# Nanobody changes against a transcobalamin-like C-terminal domain-containing protein

The target is a transcobalamin-like C-terminal domain-containing protein from Bacilli.

Target sequence: MKKWLFLMSASATLVACGTEATETAESINQANDLIEVTINVAVDGETIEDGSITSNVEEDAVLFDVMEASFDVEDEDGFITAINGYEQDEDANKYWLFDLNGEMAPVGAQDLELSDGDVVDFNLEELE

Starting nanobody, numbered sequentially rather than by an antibody scheme: EVQLVESGGGLVQAGGSLRLSCVASGIELNRYLMAWYRQPPGNERDWVATITRDGTKYADSVKGRFTVSRDNAKNTLYLQMNSLEPEDTATYYCWDRLRQIWGQGTLVTVSS

Modelled complex:
Amino acid sequence: MKKWLFLMSASATLVACGTEATETAESINQANDLIEVTINVAVDGETIEDGSITSNVEEDAVLFDVMEASFDVEDEDGFITAINGYEQDEDANKYWLFDLNGEMAPVGAQDLELSDGDVVDFNLEELE
Amino acid sequence: EVQLVESGGGLVQAGGSLRLSCVASGIELNRYLMAWYRQPPGNERDWVATITRDGTKYADSVKGRFTVSRDNAKNTLYLQMNSLEPEDTATYYCWDRLRQIWGQGTLVTVSS
């Protein structure tokens, strides 16, 4: 339940129809397991096409996994190097970096567990 | 061509202190996104601290006990570790996020 949102195991009730209490309990459990996050992806401060999403993910979802599910992502050791075909360019000192709730993230996307209401802003930007 | 070399590890008793150094050669330390990680024996690397443009951030497990500093004239990043606990036993690495370069690591062993 803590890993991924493909809740095909909610399948418990494909066949477990029965009582109204059972259906209510499962609905409540499923709703209580999800958190809402917002992800914005920009290049030089301008949001890209299809670059803003609001997603419902399971509690403790890892940002990297959400990014792979939502965008076309390339990485090196869990550190994102391209999103939707926009590649970082080390010669131009341009990197994929992200802010969590308005502050520069201290870890890579692979090491960030999400919380309800998190806002993540990816930007491909030239560093000073 | 760019290298990060950690030093200062060793054996220390619980409650003690140790200062680690990370010397960069071949290039200047980044102004931010320099980090410390550690790898406990038999486990994956864990994040310890990162210098960000919004200040230095620390893992909850070390907050208040560990302090990152730097000496730009010596091209050196430091990790001051106080109130050490046996759970702090690990190989400590400095990390350059932008160049994706790890140092070779320095072993810290904290005994009971």

All structures here are modeled, so every effect on binding is a prediction, not a measurement.

## Mutant 1: leucine 33 to tyrosine

This mutant underperforms the starting design in silico. In the binder's CDR1 loop, Leu33 rests against target Leu97 and Met104, and the larger tyrosine meets the same partners. The contacts do not explain the setback, and the starting design stays.

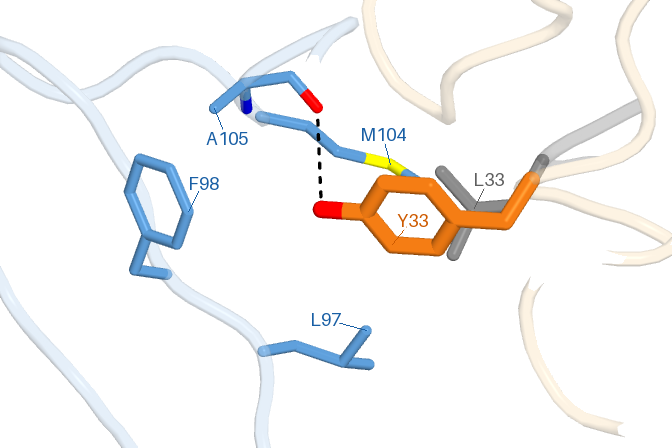
Leucine 33 to tyrosine, with the old side chain gray, the new one orange, and target Leu97, Phe98, Met104 and Ala105 blue. Only one of the repeated predictions is pictured each time, with dashes for its possible hydrogen bonds; the text counts only contacts that most of the models share.

## Mutant 2: leucine 33 to tyrosine, glutamine 100 to asparagine

Predicted affinity increases over the starting design, and both changes carry forward. In CDR3, Gln100 only grazes the target, whereas the shorter asparagine settles against target Phe79. Binder Tyr33 now also reaches target Leu127, and binder Tyr37 hydrogen-bonds to target Asp111, although binder Tyr32 and Asp54 lose packing. Since tyrosine alone is unfavorable, Asn100 makes the difference, at least alongside Tyr33.

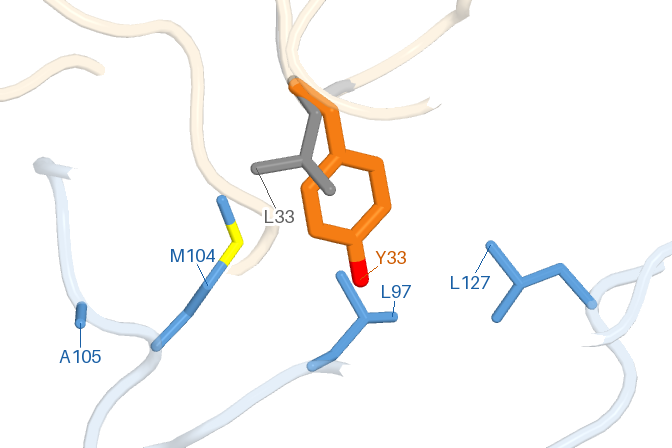
Leucine 33 to tyrosine, beside target Leu97, Met104, Ala105 and Leu127.

## Mutant 3: threonine 52 to arginine, arginine 97 to alanine

The pair is predicted to be deleterious relative to the best design so far and is dropped. In CDR2, Arg52 trades threonine's contact with target Pro106 for a salt bridge to target Asp99 and a hydrogen bond to the target Phe98 backbone. Binder position 97 makes only glancing contact before and after. The pose shifts, and binder Arg53 and Asp54 let go of target Met104, which may offset the new bonds.

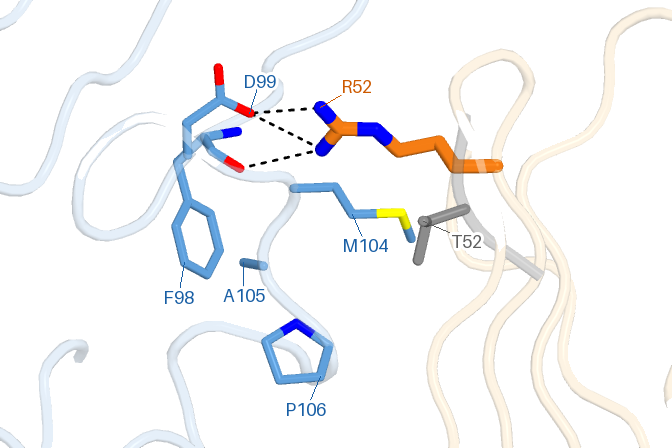
Threonine 52 to arginine, with target Phe98, Asp99, Met104 and Pro106.

## Mutant 4: tyrosine 33 to histidine, threonine 52 to arginine, arginine 53 to aspartate, arginine 97 to phenylalanine

Predicted affinity decreases, so none of these changes is kept. Binder Arg52 again engages target Phe98 and Asp99, and binder Phe97 leans on target Leu97. However, the smaller His33 loses target Met104 and Leu127, and Asp53 gives up arginine's salt bridge to target Asp99 and its contact with Met104. These losses may outweigh the gains.

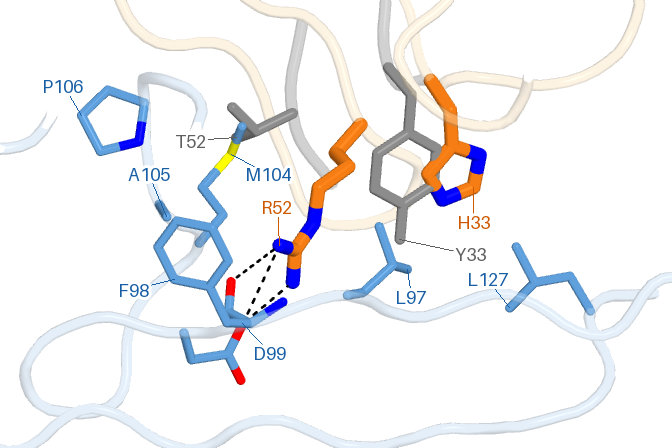
Threonine 52 to arginine and tyrosine 33 to histidine, with target Leu97, Phe98, Asp99, Met104 and Leu127.

## Mutant 5: asparagine 100 to histidine

In silico, histidine underperforms the best design so far, and Asn100 stays. The ring keeps the contact with target Phe79 and adds target Asp77, while binder Asp54 gains target Glu103. The added contacts leave the result unexplained.

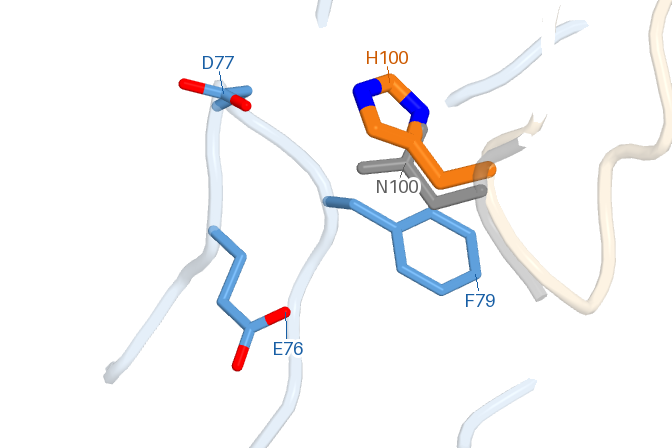
Asparagine 100 to histidine, near target Glu76, Asp77 and Phe79.

## Mutant 6: arginine 53 to glutamate, aspartate 54 to tryptophan, leucine 98 to tryptophan, asparagine 100 to methionine

This set is predicted to be strongly deleterious and is discarded. No reliable binding pose emerges. Glu53 puts a negative charge where arginine pairs with target Asp99, and tryptophan may be too bulky for binder Leu98's place against target Tyr95, Leu97 and Leu127. Neither explanation is tested separately.

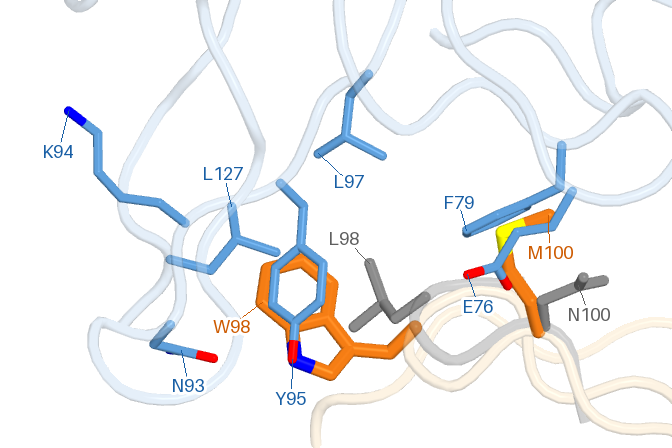
Leucine 98 to tryptophan and asparagine 100 to methionine, laid onto the earlier design's pose near target Glu76, Phe79, Tyr95 and Leu127.

## Mutant 7: threonine 52 to alanine

With alanine, predicted affinity decreases, so Thr52 remains. The smaller side chain keeps target Met104 but loses Pro106, and binder Arg53 and Asp54 both lose their hold on target Met104. In this pose, a side chain larger than alanine may help seat the neighboring CDR2 residues.

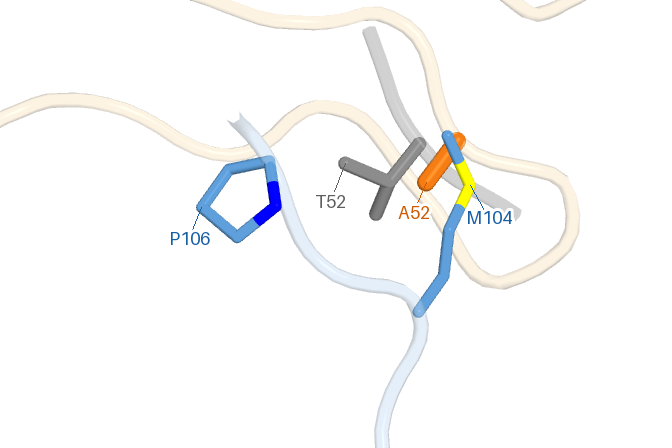
Threonine 52 to alanine, beside target Met104 and Pro106.

## Mutant 8: leucine 29 to phenylalanine

The mutant outperforms the best design so far in silico, and Phe29 joins Tyr33 and Asn100 in the binder. Neither leucine nor phenylalanine makes lasting target contact from this CDR1 position, though binder Asp54 gains packing against target Glu103. The effect may be indirect, perhaps through loop shape, but the contacts do not establish a cause.

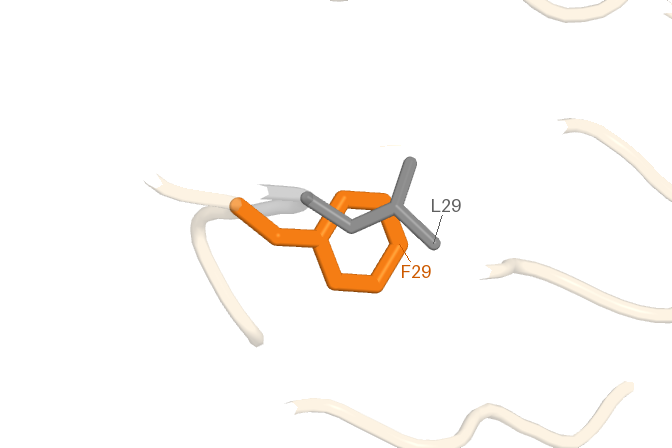
Leucine 29 to phenylalanine, with no target residue close enough to draw.

## Mutant 9: threonine 50 to valine, arginine 53 to glutamine, leucine 98 to tyrosine

Predicted affinity decreases sharply, and the changes are dropped. The binder cannot be placed with confidence, so only the old contacts offer clues. Valine lacks the hydroxyl that lets binder Thr50 hydrogen-bond to the target Pro106 backbone, and neutral glutamine cannot form a salt bridge with target Asp99. Tyrosine may also crowd target Tyr95 and Leu127.

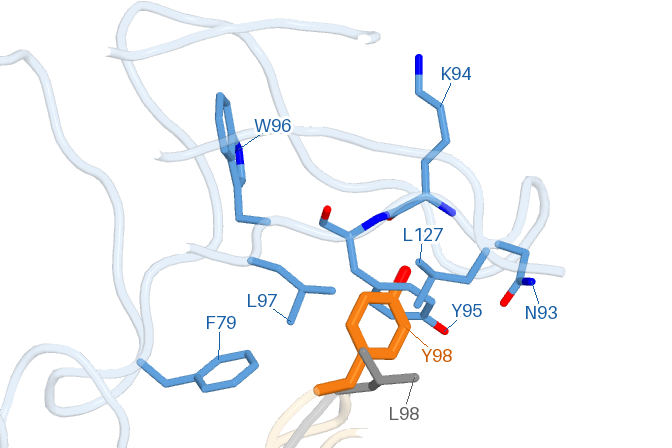
Leucine 98 to tyrosine, overlaid on the earlier design's pose with target Phe79, Tyr95, Leu97 and Leu127.

## Mutant 10: tyrosine 32 to proline, tyrosine 33 to histidine, threonine 52 to leucine

This combination underperforms by a wide margin in silico and is set aside. Pro32 loses tyrosine's faint contact with target Met104 and may distort CDR1. Binder His33 and Leu52 both keep target Met104, but His33 loses target Leu97 and Leu127. Binder Arg53 also parts from target Asp99 and Met104, suggesting that both CDR1 and CDR2 loosen.

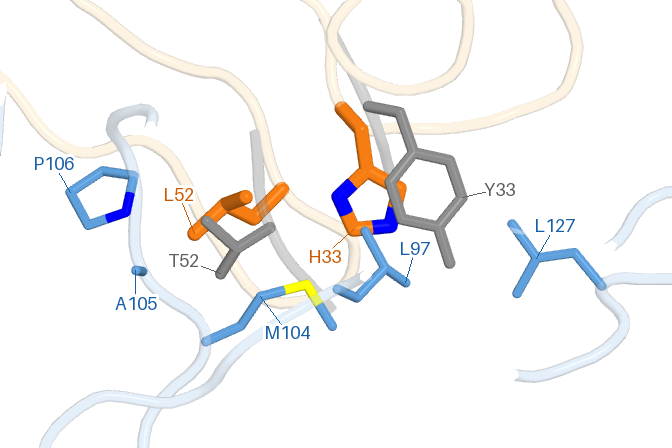
Tyrosine 33 to histidine and threonine 52 to leucine, with target Leu97, Met104, Pro106 and Leu127.

## Mutant 11: tyrosine 32 to tryptophan, threonine 52 to glutamine, leucine 98 to threonine, asparagine 100 to methionine

Together these changes are predicted to be highly deleterious, and the best design so far stands. There is no dependable pose. Threonine offers less nonpolar surface than binder Leu98 presents to target Tyr95 and Leu127, and methionine replaces the compact asparagine beside target Phe79. Either could matter, as could the larger side chains near target Met104.

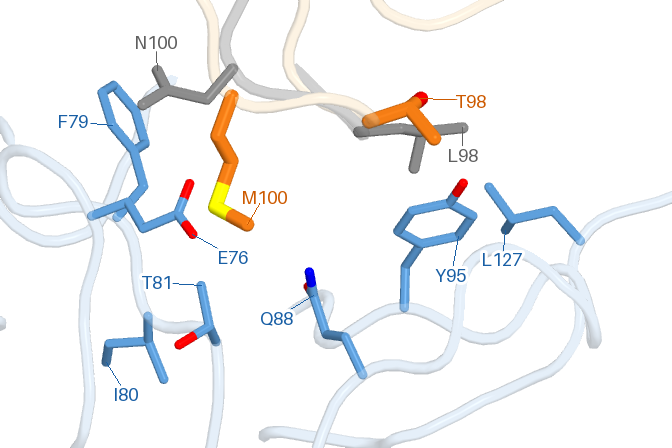
Leucine 98 to threonine and asparagine 100 to methionine, with target Glu76, Phe79, Gln88, Tyr95 and Leu127.

## Mutant 12: tyrosine 33 to isoleucine, arginine 53 to leucine, leucine 98 to methionine

A large decrease in predicted affinity rules out this set, and the pose is uncertain. Ile33 removes the ring that spans target Leu97, Met104 and Leu127, Leu53 removes the charge facing target Asp99, and Met98 puts a more flexible chain by target Tyr95. All the replacements are hydrophobic, suggesting that nonpolar character alone is not enough.

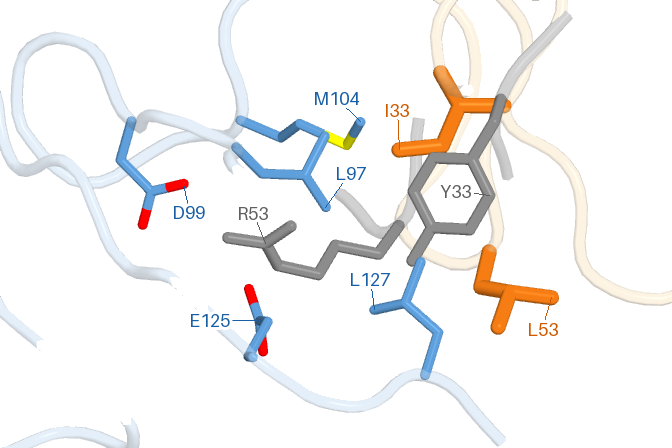
Arginine 53 to leucine and tyrosine 33 to isoleucine, laid onto the earlier design's pose with target Leu97, Asp99, Met104 and Leu127.

## Mutant 13: threonine 52 to arginine, glycine 55 to glutamate, arginine 97 to methionine

The combination is predicted to be beneficial and becomes the best design so far. The pose shifts, and binder Arg52 takes over the salt bridge to target Asp99 from binder Arg53. Where glycine makes no stable contact, Glu55 lies against target Met104 and hydrogen-bonds to its backbone, despite the like charge of target Glu103 nearby. Met97 exchanges arginine's contact with target Met104 and backbone bonds to Ala105 and Val107 for nonpolar contact with Val107.

Binder Tyr33 and framework Trp47 also gain hydrogen bonds to the target backbone. Arg52 appears in unfavorable mutants 3 and 4, so its value may depend on the accompanying changes.

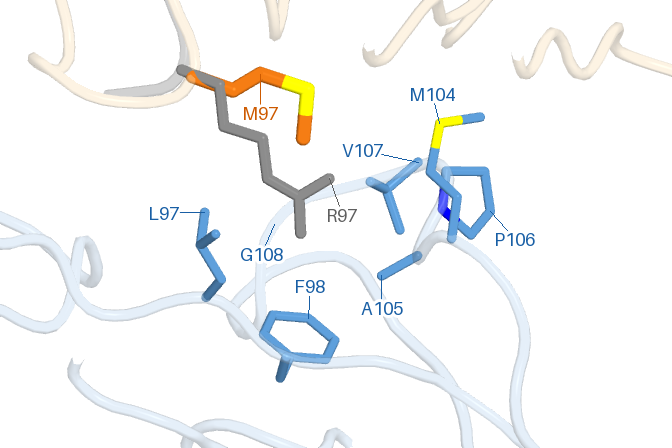
Arginine 97 to methionine, with target Met104, Ala105, Pro106, Val107 and Gly108.

## Mutant 14: glutamate 28 to serine, asparagine 30 to aspartate, arginine 31 to isoleucine, tyrosine 33 to histidine

Predicted affinity increases, and all of these CDR1 changes are kept. Binder positions 28, 30 and 31 make little or no target contact before or after. His33 keeps target Met104 but gives up Leu97 and the Ala105 backbone bond. Meanwhile, binder Arg52 gains target Leu97 and a bond to the Phe98 backbone, and binder Phe29 reaches target Asn93. The smaller ring may leave room for Arg52, though no change is isolated.

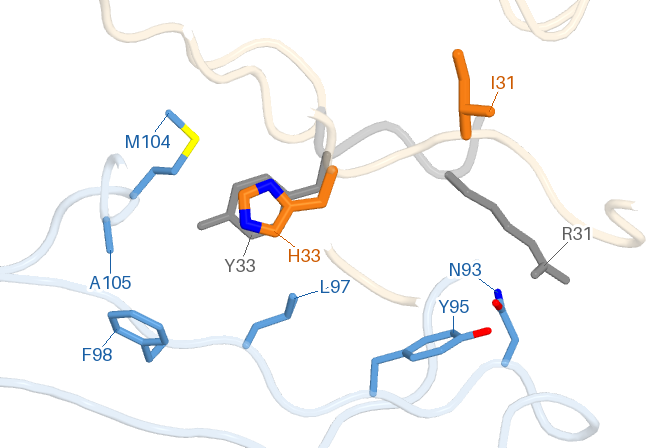
Tyrosine 33 to histidine and arginine 31 to isoleucine, with target Asn93, Tyr95, Leu97 and Met104.

## Mutant 15: threonine 50 to tryptophan

This single change is predicted to be severely deleterious, and Thr50 stays. Threonine fits against target Met104 and Pro106 and hydrogen-bonds to the Pro106 backbone, whereas tryptophan yields no trustworthy pose. The large indole probably cannot fit this spot or reproduce that bond.

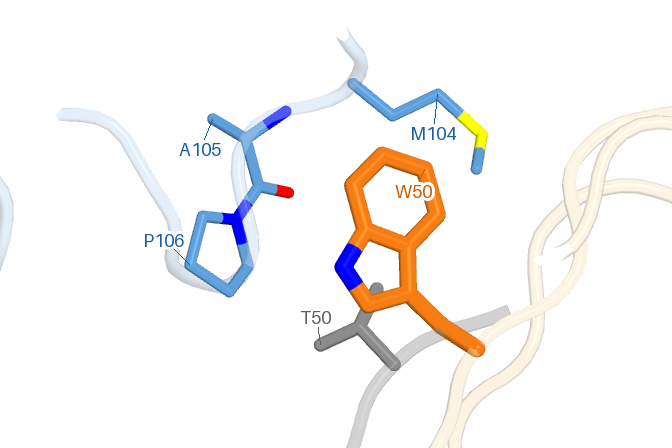
Threonine 50 to tryptophan, beside target Met104, Ala105 and Pro106.

## Mutant 16: phenylalanine 29 to leucine, threonine 50 to proline, isoleucine 51 to threonine, arginine 99 to valine

The mutant greatly underperforms the best design so far in silico and is dropped. Pro50 preserves packing, but both it and binder Trp47 lack the earlier hydrogen bonds to the target Pro106 backbone. In CDR3, Val99 loses the salt bridge to target Glu90 and most contact with Tyr95. Binder Leu29 only brushes target Asn93, while position 51 stays peripheral. The lost polar bonds plausibly contribute.

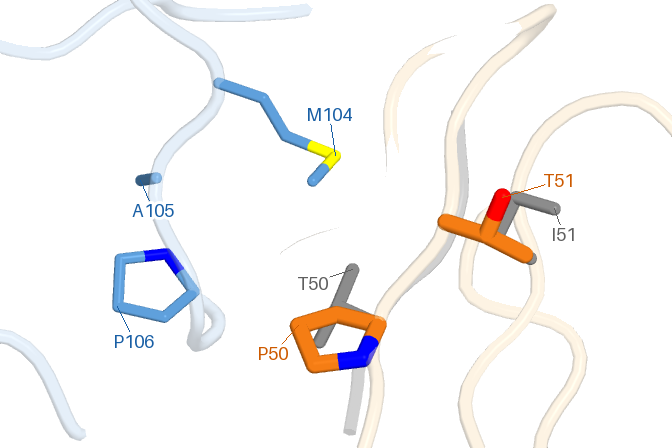
Threonine 50 to proline and isoleucine 51 to threonine, with target Met104, Ala105 and Pro106.

## Mutant 17: phenylalanine 29 to leucine, tyrosine 32 to aspartate, glutamate 55 to isoleucine, arginine 99 to methionine

Here predicted affinity decreases, and nothing carries forward. Ile55 removes the like charge near target Glu103 but also the bond to the Met104 backbone. Met99 forfeits the salt bridge to target Glu90, Asp32 loses target Leu127, and Leu29 loosens from target Asn93. The pose shifts, and new bonds, including binder Tyr37 to target Asp111, apparently do not compensate.

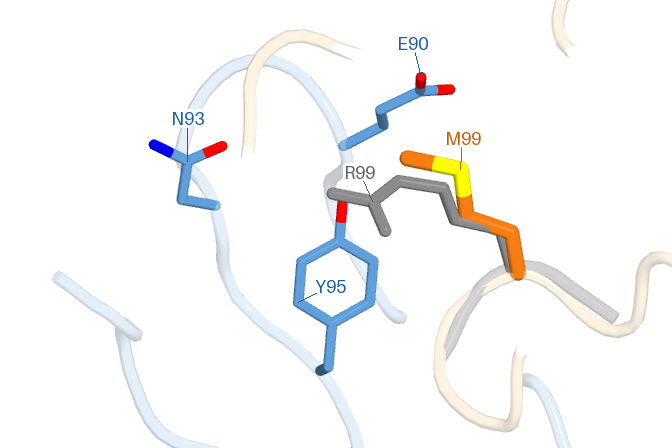
Arginine 99 to methionine, near target Glu90, Asn93 and Tyr95.

## The final design

Mutant 14 is the overall best and far outperforms the start in silico. It carries Ser28, Phe29, Asp30, Ile31, His33, Arg52, Glu55, Met97 and Asn100, and its interface is predicted with confidence.

Final sequence: EVQLVESGGGLVQAGGSLRLSCVASGISFDIYHMAWYRQPPGNERDWVATIRRDETKYADSVKGRFTVSRDNAKNTLYLQMNSLEPEDTATYYCWDMLRNIWGQGTLVTVSS

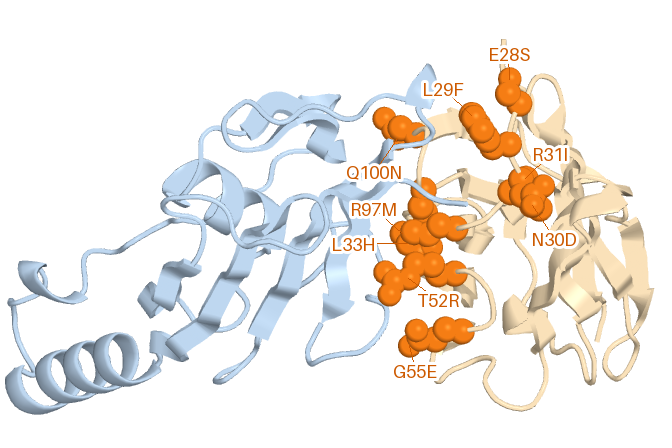
The whole final complex, with the target pale blue, the binder pale orange and side chains that differ from the start as orange spheres.

## What this target wants from a binder

The predictions favor a binder that covers target Met104 through Val107 and hydrogen-bonds to that stretch's backbone. Binder Trp47, the small hydroxyl-bearing Thr50, and Glu55 supply both packing and bonds, while His33 and Met97 add packing. Long, positive side chains suit the surrounding acids: binder Arg52, Lys57 and Arg99 pair with target Asp99, Glu103 and Glu90, respectively.

In CDR3, the favored arrangement places binder Leu98 against target Tyr95 and Leu127, and binder Trp95 and the compact Asn100 against target Phe79. In CDR1, phenylalanine is favored over leucine at position 29.

The predictions argue against bulk at binder position 50, alanine at 52 and histidine at 100. Every mutant replacing binder Thr50 or Leu98 fares far worse, and those replacing Arg53 or Arg99 also fall behind, although among these only Thr50 is changed alone. Extra contacts or added hydrophobicity do not by themselves ensure higher predicted affinity.